Side-chain swaps in a minibinder against a Sulfobacillus DUF4411 protein

The target is a DUF4411 domain-containing protein from Sulfobacillus, and the sequence used may be just one domain of it. Its site is a mostly helical surface, bordered by loops, with both charged and nonpolar side chains. The starting binder has two helices and is rich in glutamate and arginine.

Target sequence: MPKPLCGSISRAHMSRLYCIDSSALFDLGRLYPPSIFPTLWDRLGDLVQSERLLAPEGVRDEILRGKPDDAVQMWANDHGSMFVPHVSLQSAVTKVLRMARRDGIDLNRVDQSNEADVWVVALAYSGDPQRIVVSHESIKGRNTPQIPRLCECVGITHMRAIGFMSQEAWTF

Starting binder: HEESEEEEEEEEDIELLMLFLEKQIRRARRDIEEIRKKRKSSKGSSHSRRRSERDEAIFYKRLRRLRKAEREVARERRRRR

A model of the two together, with the target as the first chain:
């Protein structure tokens, strides 16, 4: 029987799956740089390798562009298997959009949010079991399409990085 | 009755996806234009120019993905007449 490393990895194969947005990764890199917190980033990598942590390819694009922490770019380049092609998510996107519109989201505002937001929620929604979304976005209004509001529309659990780490029972 | 409702949902889904992709394509084109405008006006260092070119390449890759997705969805829409 596999020995759990921190008590979380063995359980990860059994029940809890995540989809992470660039907003959470950027904040983790800024607040917990790998040079000071290497165990955190190793554990994230373990989740990627066990297919417990995914993100849509649009998140990779955001990490590679702009002025992110170089460590986050390096980490993402080493963990490319986590990034899911958008072509495989199109059916889920349509369901998320329909449910969001029926729950009061103004779809004319969808281009005012981060371009990856709908893809993040669609990836989480499409799984069986579905994934928990990890992001540091906030609800900006009841009819706007930010990640936490979209998660409400489709019944996906949303949490911030600290909640995710608590869910995994991580200590450092 | 349920078949008719499922067909209406699928048509709605396709129309929503088409609208979503069109908006994302428009945004990607706008972002490329803004990067180009900033590059022309800055006449800045080679460092700034290289970062601007890298960002533009990422948006072009995104635009190509979006246009491919849009063509595939349009093809699916025609099949469901």

All structures and outcomes here come from computation, with nothing measured. Each candidate is built on the current lead and compared with it. Swaps are always in the binder, and the partners they touch belong to the target.

The first candidate is E9Q + E72R. Glu9, in helix 1, rests on target Arg98 and forms salt bridges with it and Arg102, while Glu72, in helix 2, only grazes Val87 and Gln90. The pair is superior by the score and becomes the current lead. Gln9 gives up both bridges, Arg72 still only brushes the same neighbors, and binder Glu12 and Arg27 each lose a bridge too. These contacts do not explain the gain, and neither swap can be credited alone.

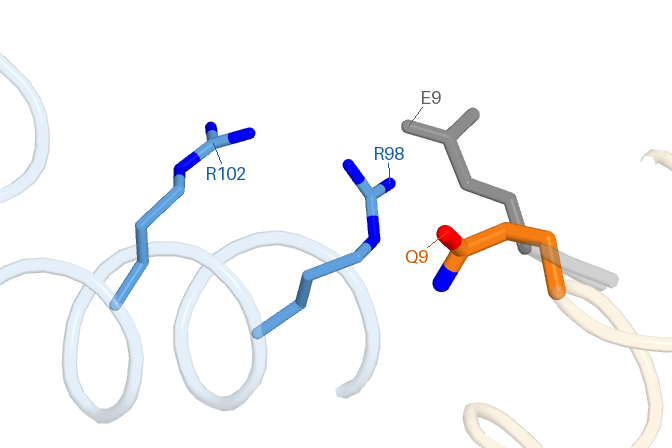
E9Q beside target Arg98 and Arg102, with the old side chain gray, the new one orange and target residues blue. Here and below, any dashes link polar atoms that lie close in one sampled model; the text follows the consensus of the predictions, so the two can differ.

R62Y replaces a helix 2 arginine that lies against target Glu115 and pairs with its charge. The calculation disfavors it. Tyr62 keeps the packing but cannot form the salt bridge, which suggests that a positive charge matters here.

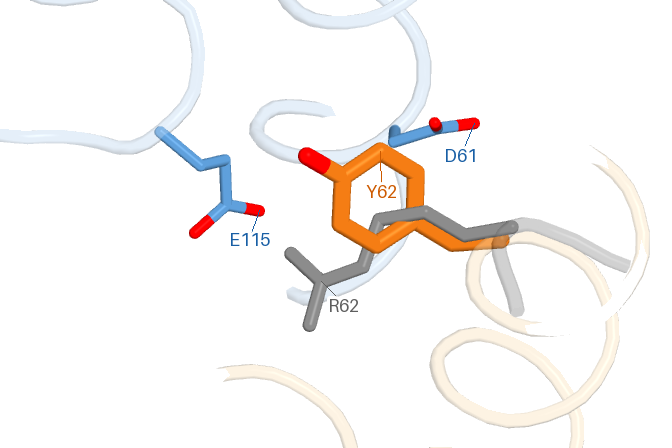
R62Y with target Asp61 and Glu115.

D13A trims a helix 1 aspartate that touches target Thr94 and bridges to Arg98. The score is essentially unchanged, and the current lead stays. Ala13 still meets Thr94, and binder Leu17 settles against Val93. The lost bridge appears to be worth little, or is offset by that packing.

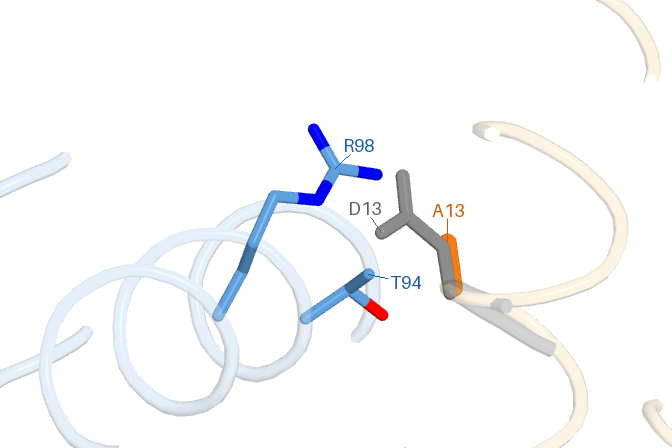
D13A with target Thr94 and Arg98.

In L16V + R72K, the outgoing Leu16 lies against target Leu97, Arg98 and Arg101, and Arg72 skims Val87 and Gln90. This candidate is far inferior by the score. Val16 keeps Leu97 and finds Leu107 but leaves both arginines, while Lys72 has no lasting contact. Valine's poorer fit to a helix or the loss of arginine at 72 could be responsible.

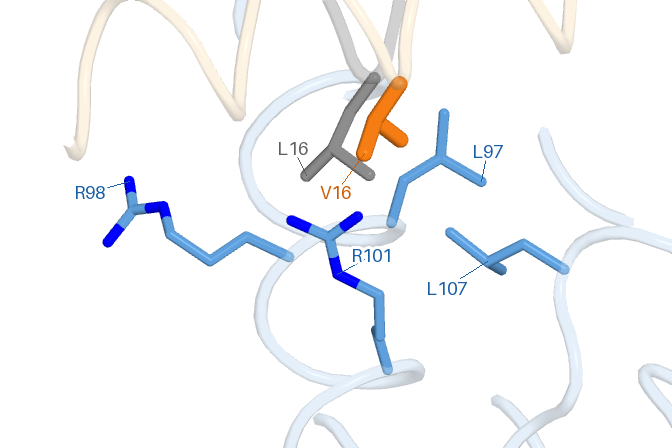
L16V with target Leu97, Arg98, Arg101 and Leu107.

H47L + D55Y alters two helix 2 residues: His47, which has no consistent partner, and Asp55, which rests on target Arg65. The calculation disfavors the pair. Leu47 also stays clear of the target, and Tyr55 exchanges Arg65 for a hydrogen bond to the Gly66 backbone. Leaving Arg65 may be the cost, though the swaps are not separated.

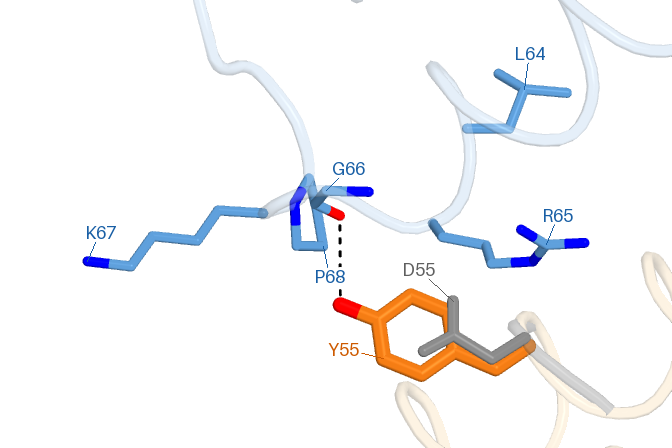
D55Y with target Leu64, Arg65, Gly66, Lys67 and Pro68.

L17Y changes a helix 1 leucine in only glancing contact with target Gln90, Val93, Thr94 and Leu97. It is favored by the calculation and becomes the current lead. Tyr17 packs against Gln90 and Val93, so the larger ring probably fills space that leucine leaves open. Elsewhere, binder Lys23 gains a hydrogen bond to target Asn108, and binder Arg51 and Asp55 engage Gly66. Binder Gln24 loses its hydrogen bonds, and Leu16 slips off target Arg101.

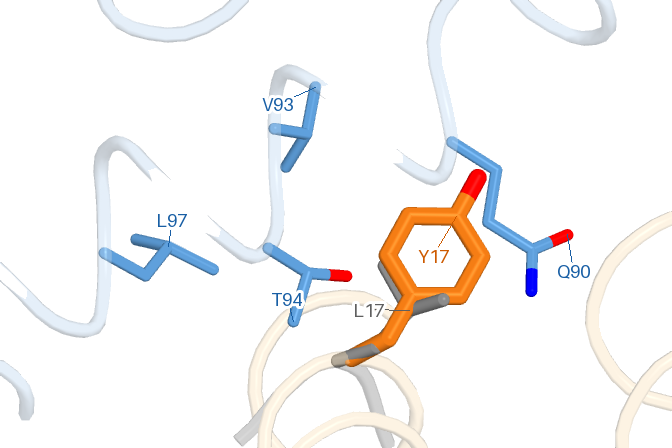
L17Y with target Gln90, Val93, Thr94 and Leu97.

R54K exchanges a helix 2 arginine that hydrogen-bonds to the backbone of target Leu64 and Gly66. The result is level by the score, and the swap is not kept. Lys54 holds the Leu64 bond and takes Gln73 in place of Gly66, apparently an even trade.

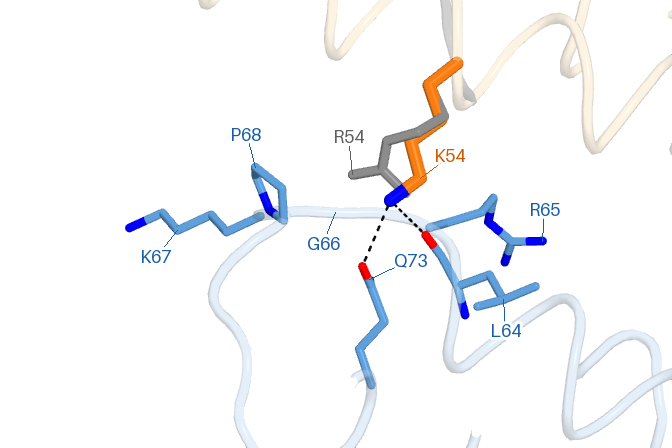
R54K with target Leu64 through Pro68 and Gln73.

R27Y + F59Y puts a tyrosine in each helix. Arg27 donates hydrogen bonds to the backbone of target Asp111 and Ser113, and Phe59 leans on Arg65. The candidate is inferior by the score. Tyr27 packs against Asp111 and Gln112 without those bonds, while Tyr59 keeps Arg65 and adds a hydrogen bond to it. Binder Lys23 also shifts to backbone partners. The lost Arg27 bonds are a plausible cause, since arginine suits exposed backbone carbonyls.

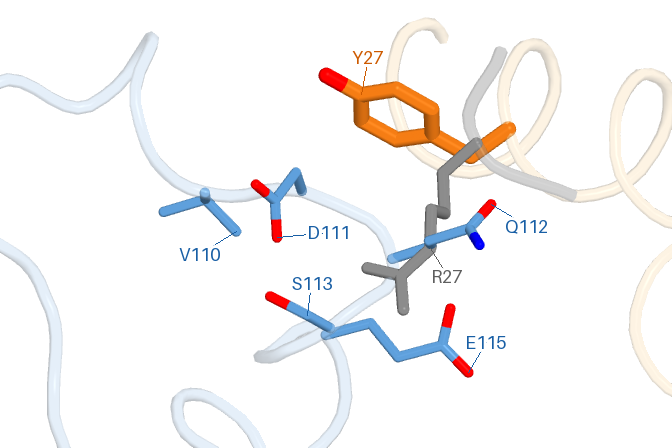
R27Y with target Val110, Asp111, Gln112, Ser113 and Glu115.

R51Y + R54H replaces two helix 2 arginines. Arg51 lies on target Gly66 and Lys67, and Arg54 bonds to the Leu64 and Gly66 backbone. The calculation has no real preference, so the current lead stands. Tyr51 moves along to Lys67 and Pro68, and His54 retains the Leu64 bond. This loop edge seems to accept varied side chains.

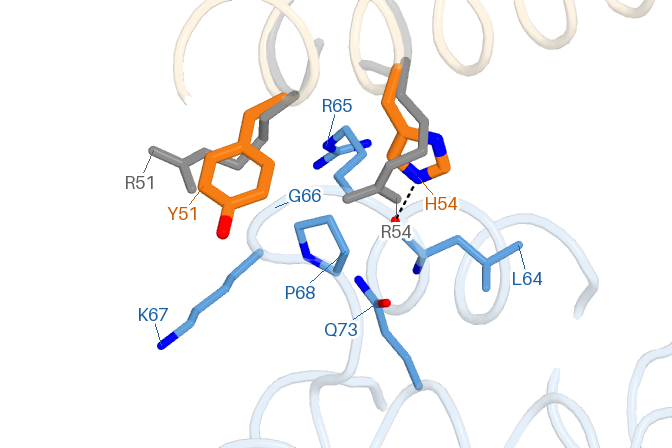
R51Y and R54H with target Leu64 through Pro68 and Gln73.

In F20L + R62Q, the outgoing Phe20 of helix 1 nestles among target Val93, Leu97, Val110, Val118 and Trp119, and Arg62 pairs with Glu115. The pair is disfavored by the calculation. Leu20 no longer reaches Val93, and Gln62 offers Glu115 only a neutral hydrogen bond. The lost charge fits the R62Y result, but a less well filled nonpolar patch may also contribute.

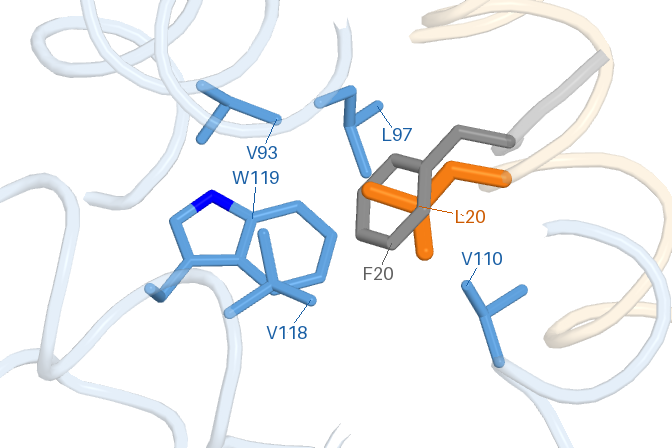
F20L with target Val93, Leu97, Val110, Val118 and Trp119.

H47I + I58V changes His47, still away from the target, and Ile58, which sits on target Asp61, Leu64 and Arg65. The score hardly moves, and neither swap is carried forward. Ile47 finds no partner, and the shorter Val58 loses only Leu64, a contact that seems dispensable.

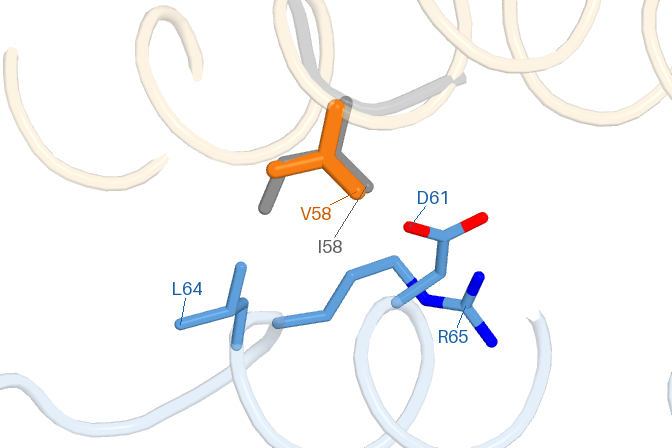
I58V with target Asp61, Leu64 and Arg65.

F59Y + A69L concerns helix 2, where Phe59 rests on target Arg65 and Ala69 makes no stable contact. This candidate is superior by the score and becomes the current lead. Tyr59 adds its hydrogen bond to Arg65, and Leu69 reaches His86, Val87 and Trp119. Binder Gln24 recovers its bonds to Trp119 and the Glu115 backbone. New nonpolar burial at 69 is an appealing explanation, especially as Tyr59 also appears in the disfavored R27Y + F59Y, but neither swap is tested alone.

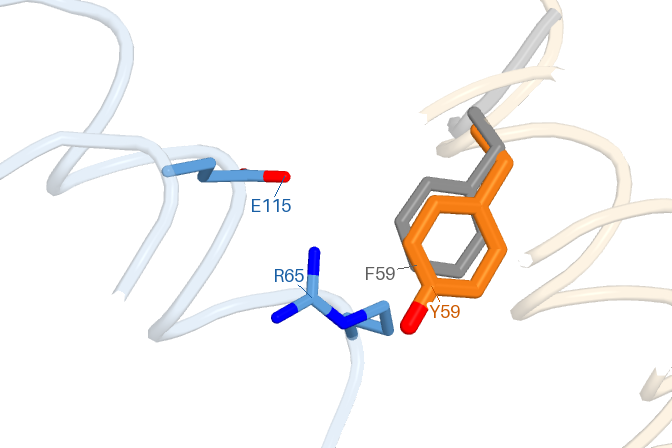
F59Y with target Arg65 and Glu115.

R54K + E76Q changes two hydrogen-bonding residues of helix 2. Arg54 now bonds to the target Leu64 backbone, and Glu76 to Gln90. The candidate ties with the current lead, which is retained. Both bonds survive and Lys54 again adds Gln73, so the charge at 76 seems unnecessary.

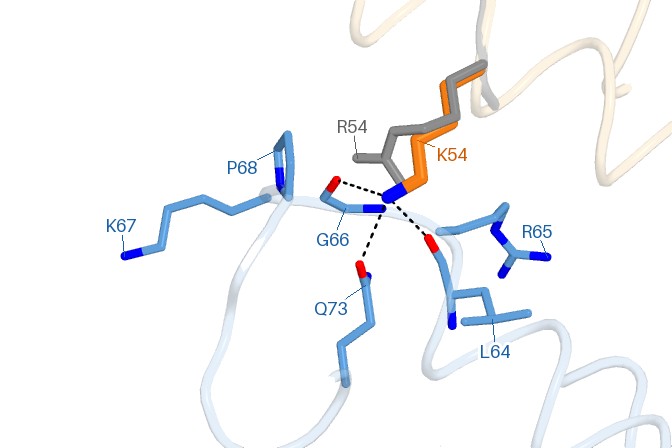
R54K with target Leu64 through Pro68 and Gln73.

L16N puts a polar amide where leucine lies along target Arg98 and Arg101. The calculation rates it about equal, and it is not adopted. Asn16 and binder Leu19 both pack against target Leu107, while binder Tyr17 loses Trp119. Leucine is evidently not required in this lead, so lost packing at 16 is a doubtful explanation for the large drop with L16V + R72K.

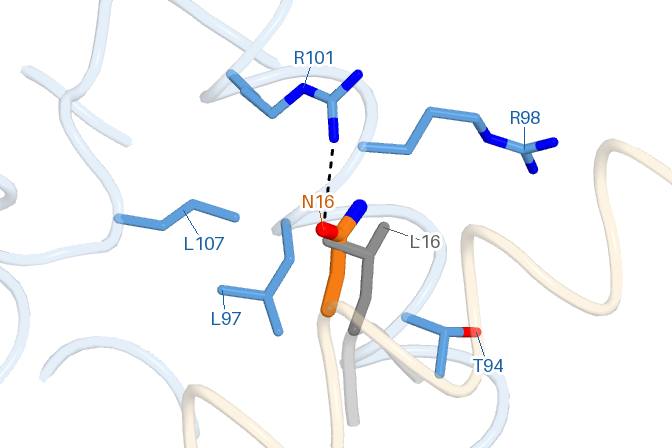
L16N with target Thr94, Leu97, Arg98, Arg101 and Leu107.

D55N removes the charge from the aspartate resting on target Arg65. There is little difference by the score, and the current lead holds. Asn55 stays on Arg65 and bonds to its backbone, suggesting that a small polar residue serves here, charged or not.

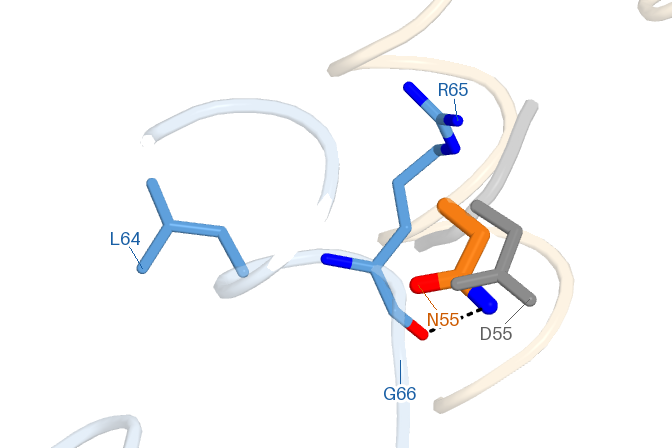
D55N with target Leu64, Arg65 and Gly66.

K23A + D55N repeats that swap beside target Arg65 and also shortens Lys23 of helix 1, which bonds to Asn108 and packs on it and Val110. Again the calculation is indifferent, and nothing is carried forward. Asn55 behaves as before, Ala23 merely grazes Asp111, and binder Arg30 gains a bond to the Asp111 backbone. The lysine's contacts look minor or replaceable.

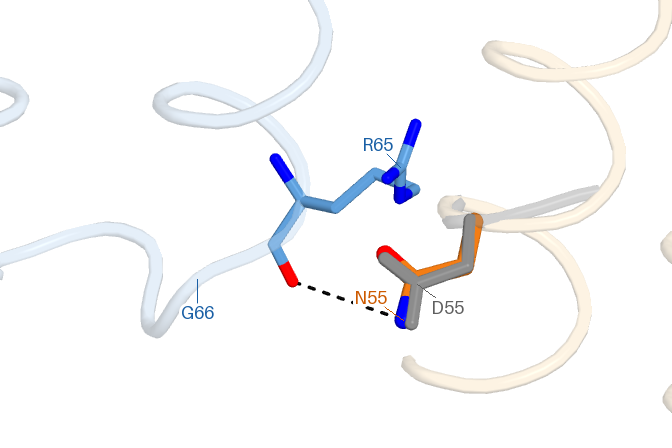
D55N with target Arg65 and Gly66.

R65Y + R72Q replaces two helix 2 arginines. Binder Arg65 forms salt bridges with target Glu57 and Asp61, and Arg72 lies on Val87. The pair is strongly disfavored by the calculation. Tyr65 hydrogen-bonds to Glu57 and the Val87 backbone and touches His86, but both bridges are gone, and Gln72 scarcely reaches Val87. Binder Leu69 loses His86 and Trp119, and Gln24 loses its Trp119 bond. The missing bridges and disturbed packing are likely costs, although both large drops so far also remove Arg72.

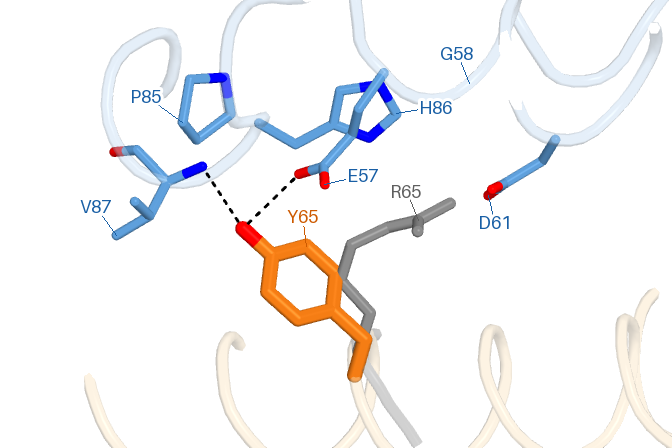
R65Y with target Glu57, Gly58, Asp61, Pro85, His86 and Val87.

L69Y enlarges the leucine lodged against target His86, Val87 and Trp119. It is inferior by the score. Tyr69 keeps His86 and Val87 and bonds to Glu57, but leaves Trp119. Binder Gln24 also loses Trp119, and Phe20 loses target Val110. The ring is probably too bulky to sit here without disturbing neighboring contacts.

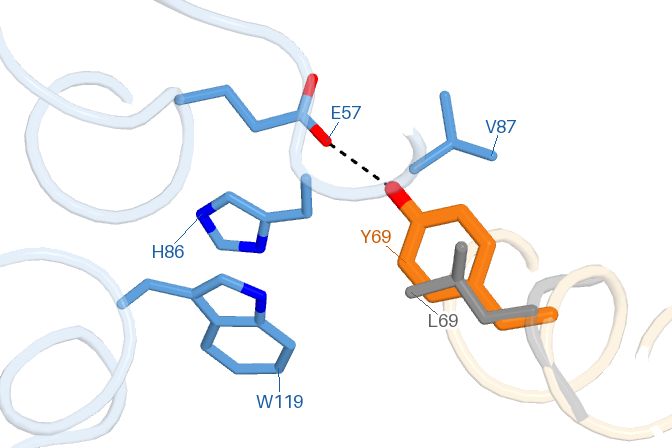
L69Y with target Glu57, His86, Val87 and Trp119.

The best design overall carries E9Q + L17Y + F59Y + A69L + E72R. It is far superior to the start by the score, and its interface is predicted with confidence.

Final binder: HEESEEEEQEEEDIELYMLFLEKQIRRARRDIEEIRKKRKSSKGSSHSRRRSERDEAIYYKRLRRLRKLERRVARERRRRR

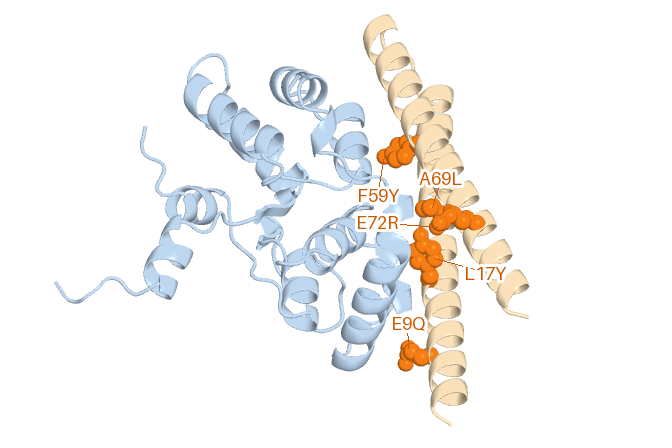
The whole final complex, with the target pale blue, the binder pale orange and side chains that differ from the start as orange spheres.

The predictions favor a binder that covers the target's nonpolar surface around Val93 and Trp119 with well-fitting side chains. That means tyrosine over leucine at binder position 17, leucine over tyrosine at 69, and probably phenylalanine at 20. Binder Gln24 adds hydrogen bonds beside this core, and Tyr59 both packs on and bonds to target Arg65, though its own contribution is uncertain.

Around the core, the predictions favor binder arginines: at 62 for target Glu115, at 65 for Glu57 and Asp61, at 27 for the Asp111 and Ser113 backbone, and at 72 near Val87. Only Arg62 is tested by a lone swap, so the others are less certain. Binder positions 13, 23, 47, 51, 54, 58 and 76 tolerate the alternatives tried, and 16 and 55 accept asparagine, though valine at 16 and tyrosine at 55 appear only in disfavored pairs. The main things to avoid are neutral replacements for arginines facing the target's acidic residues, and extra bulk that disrupts the modelled contacts with Trp119.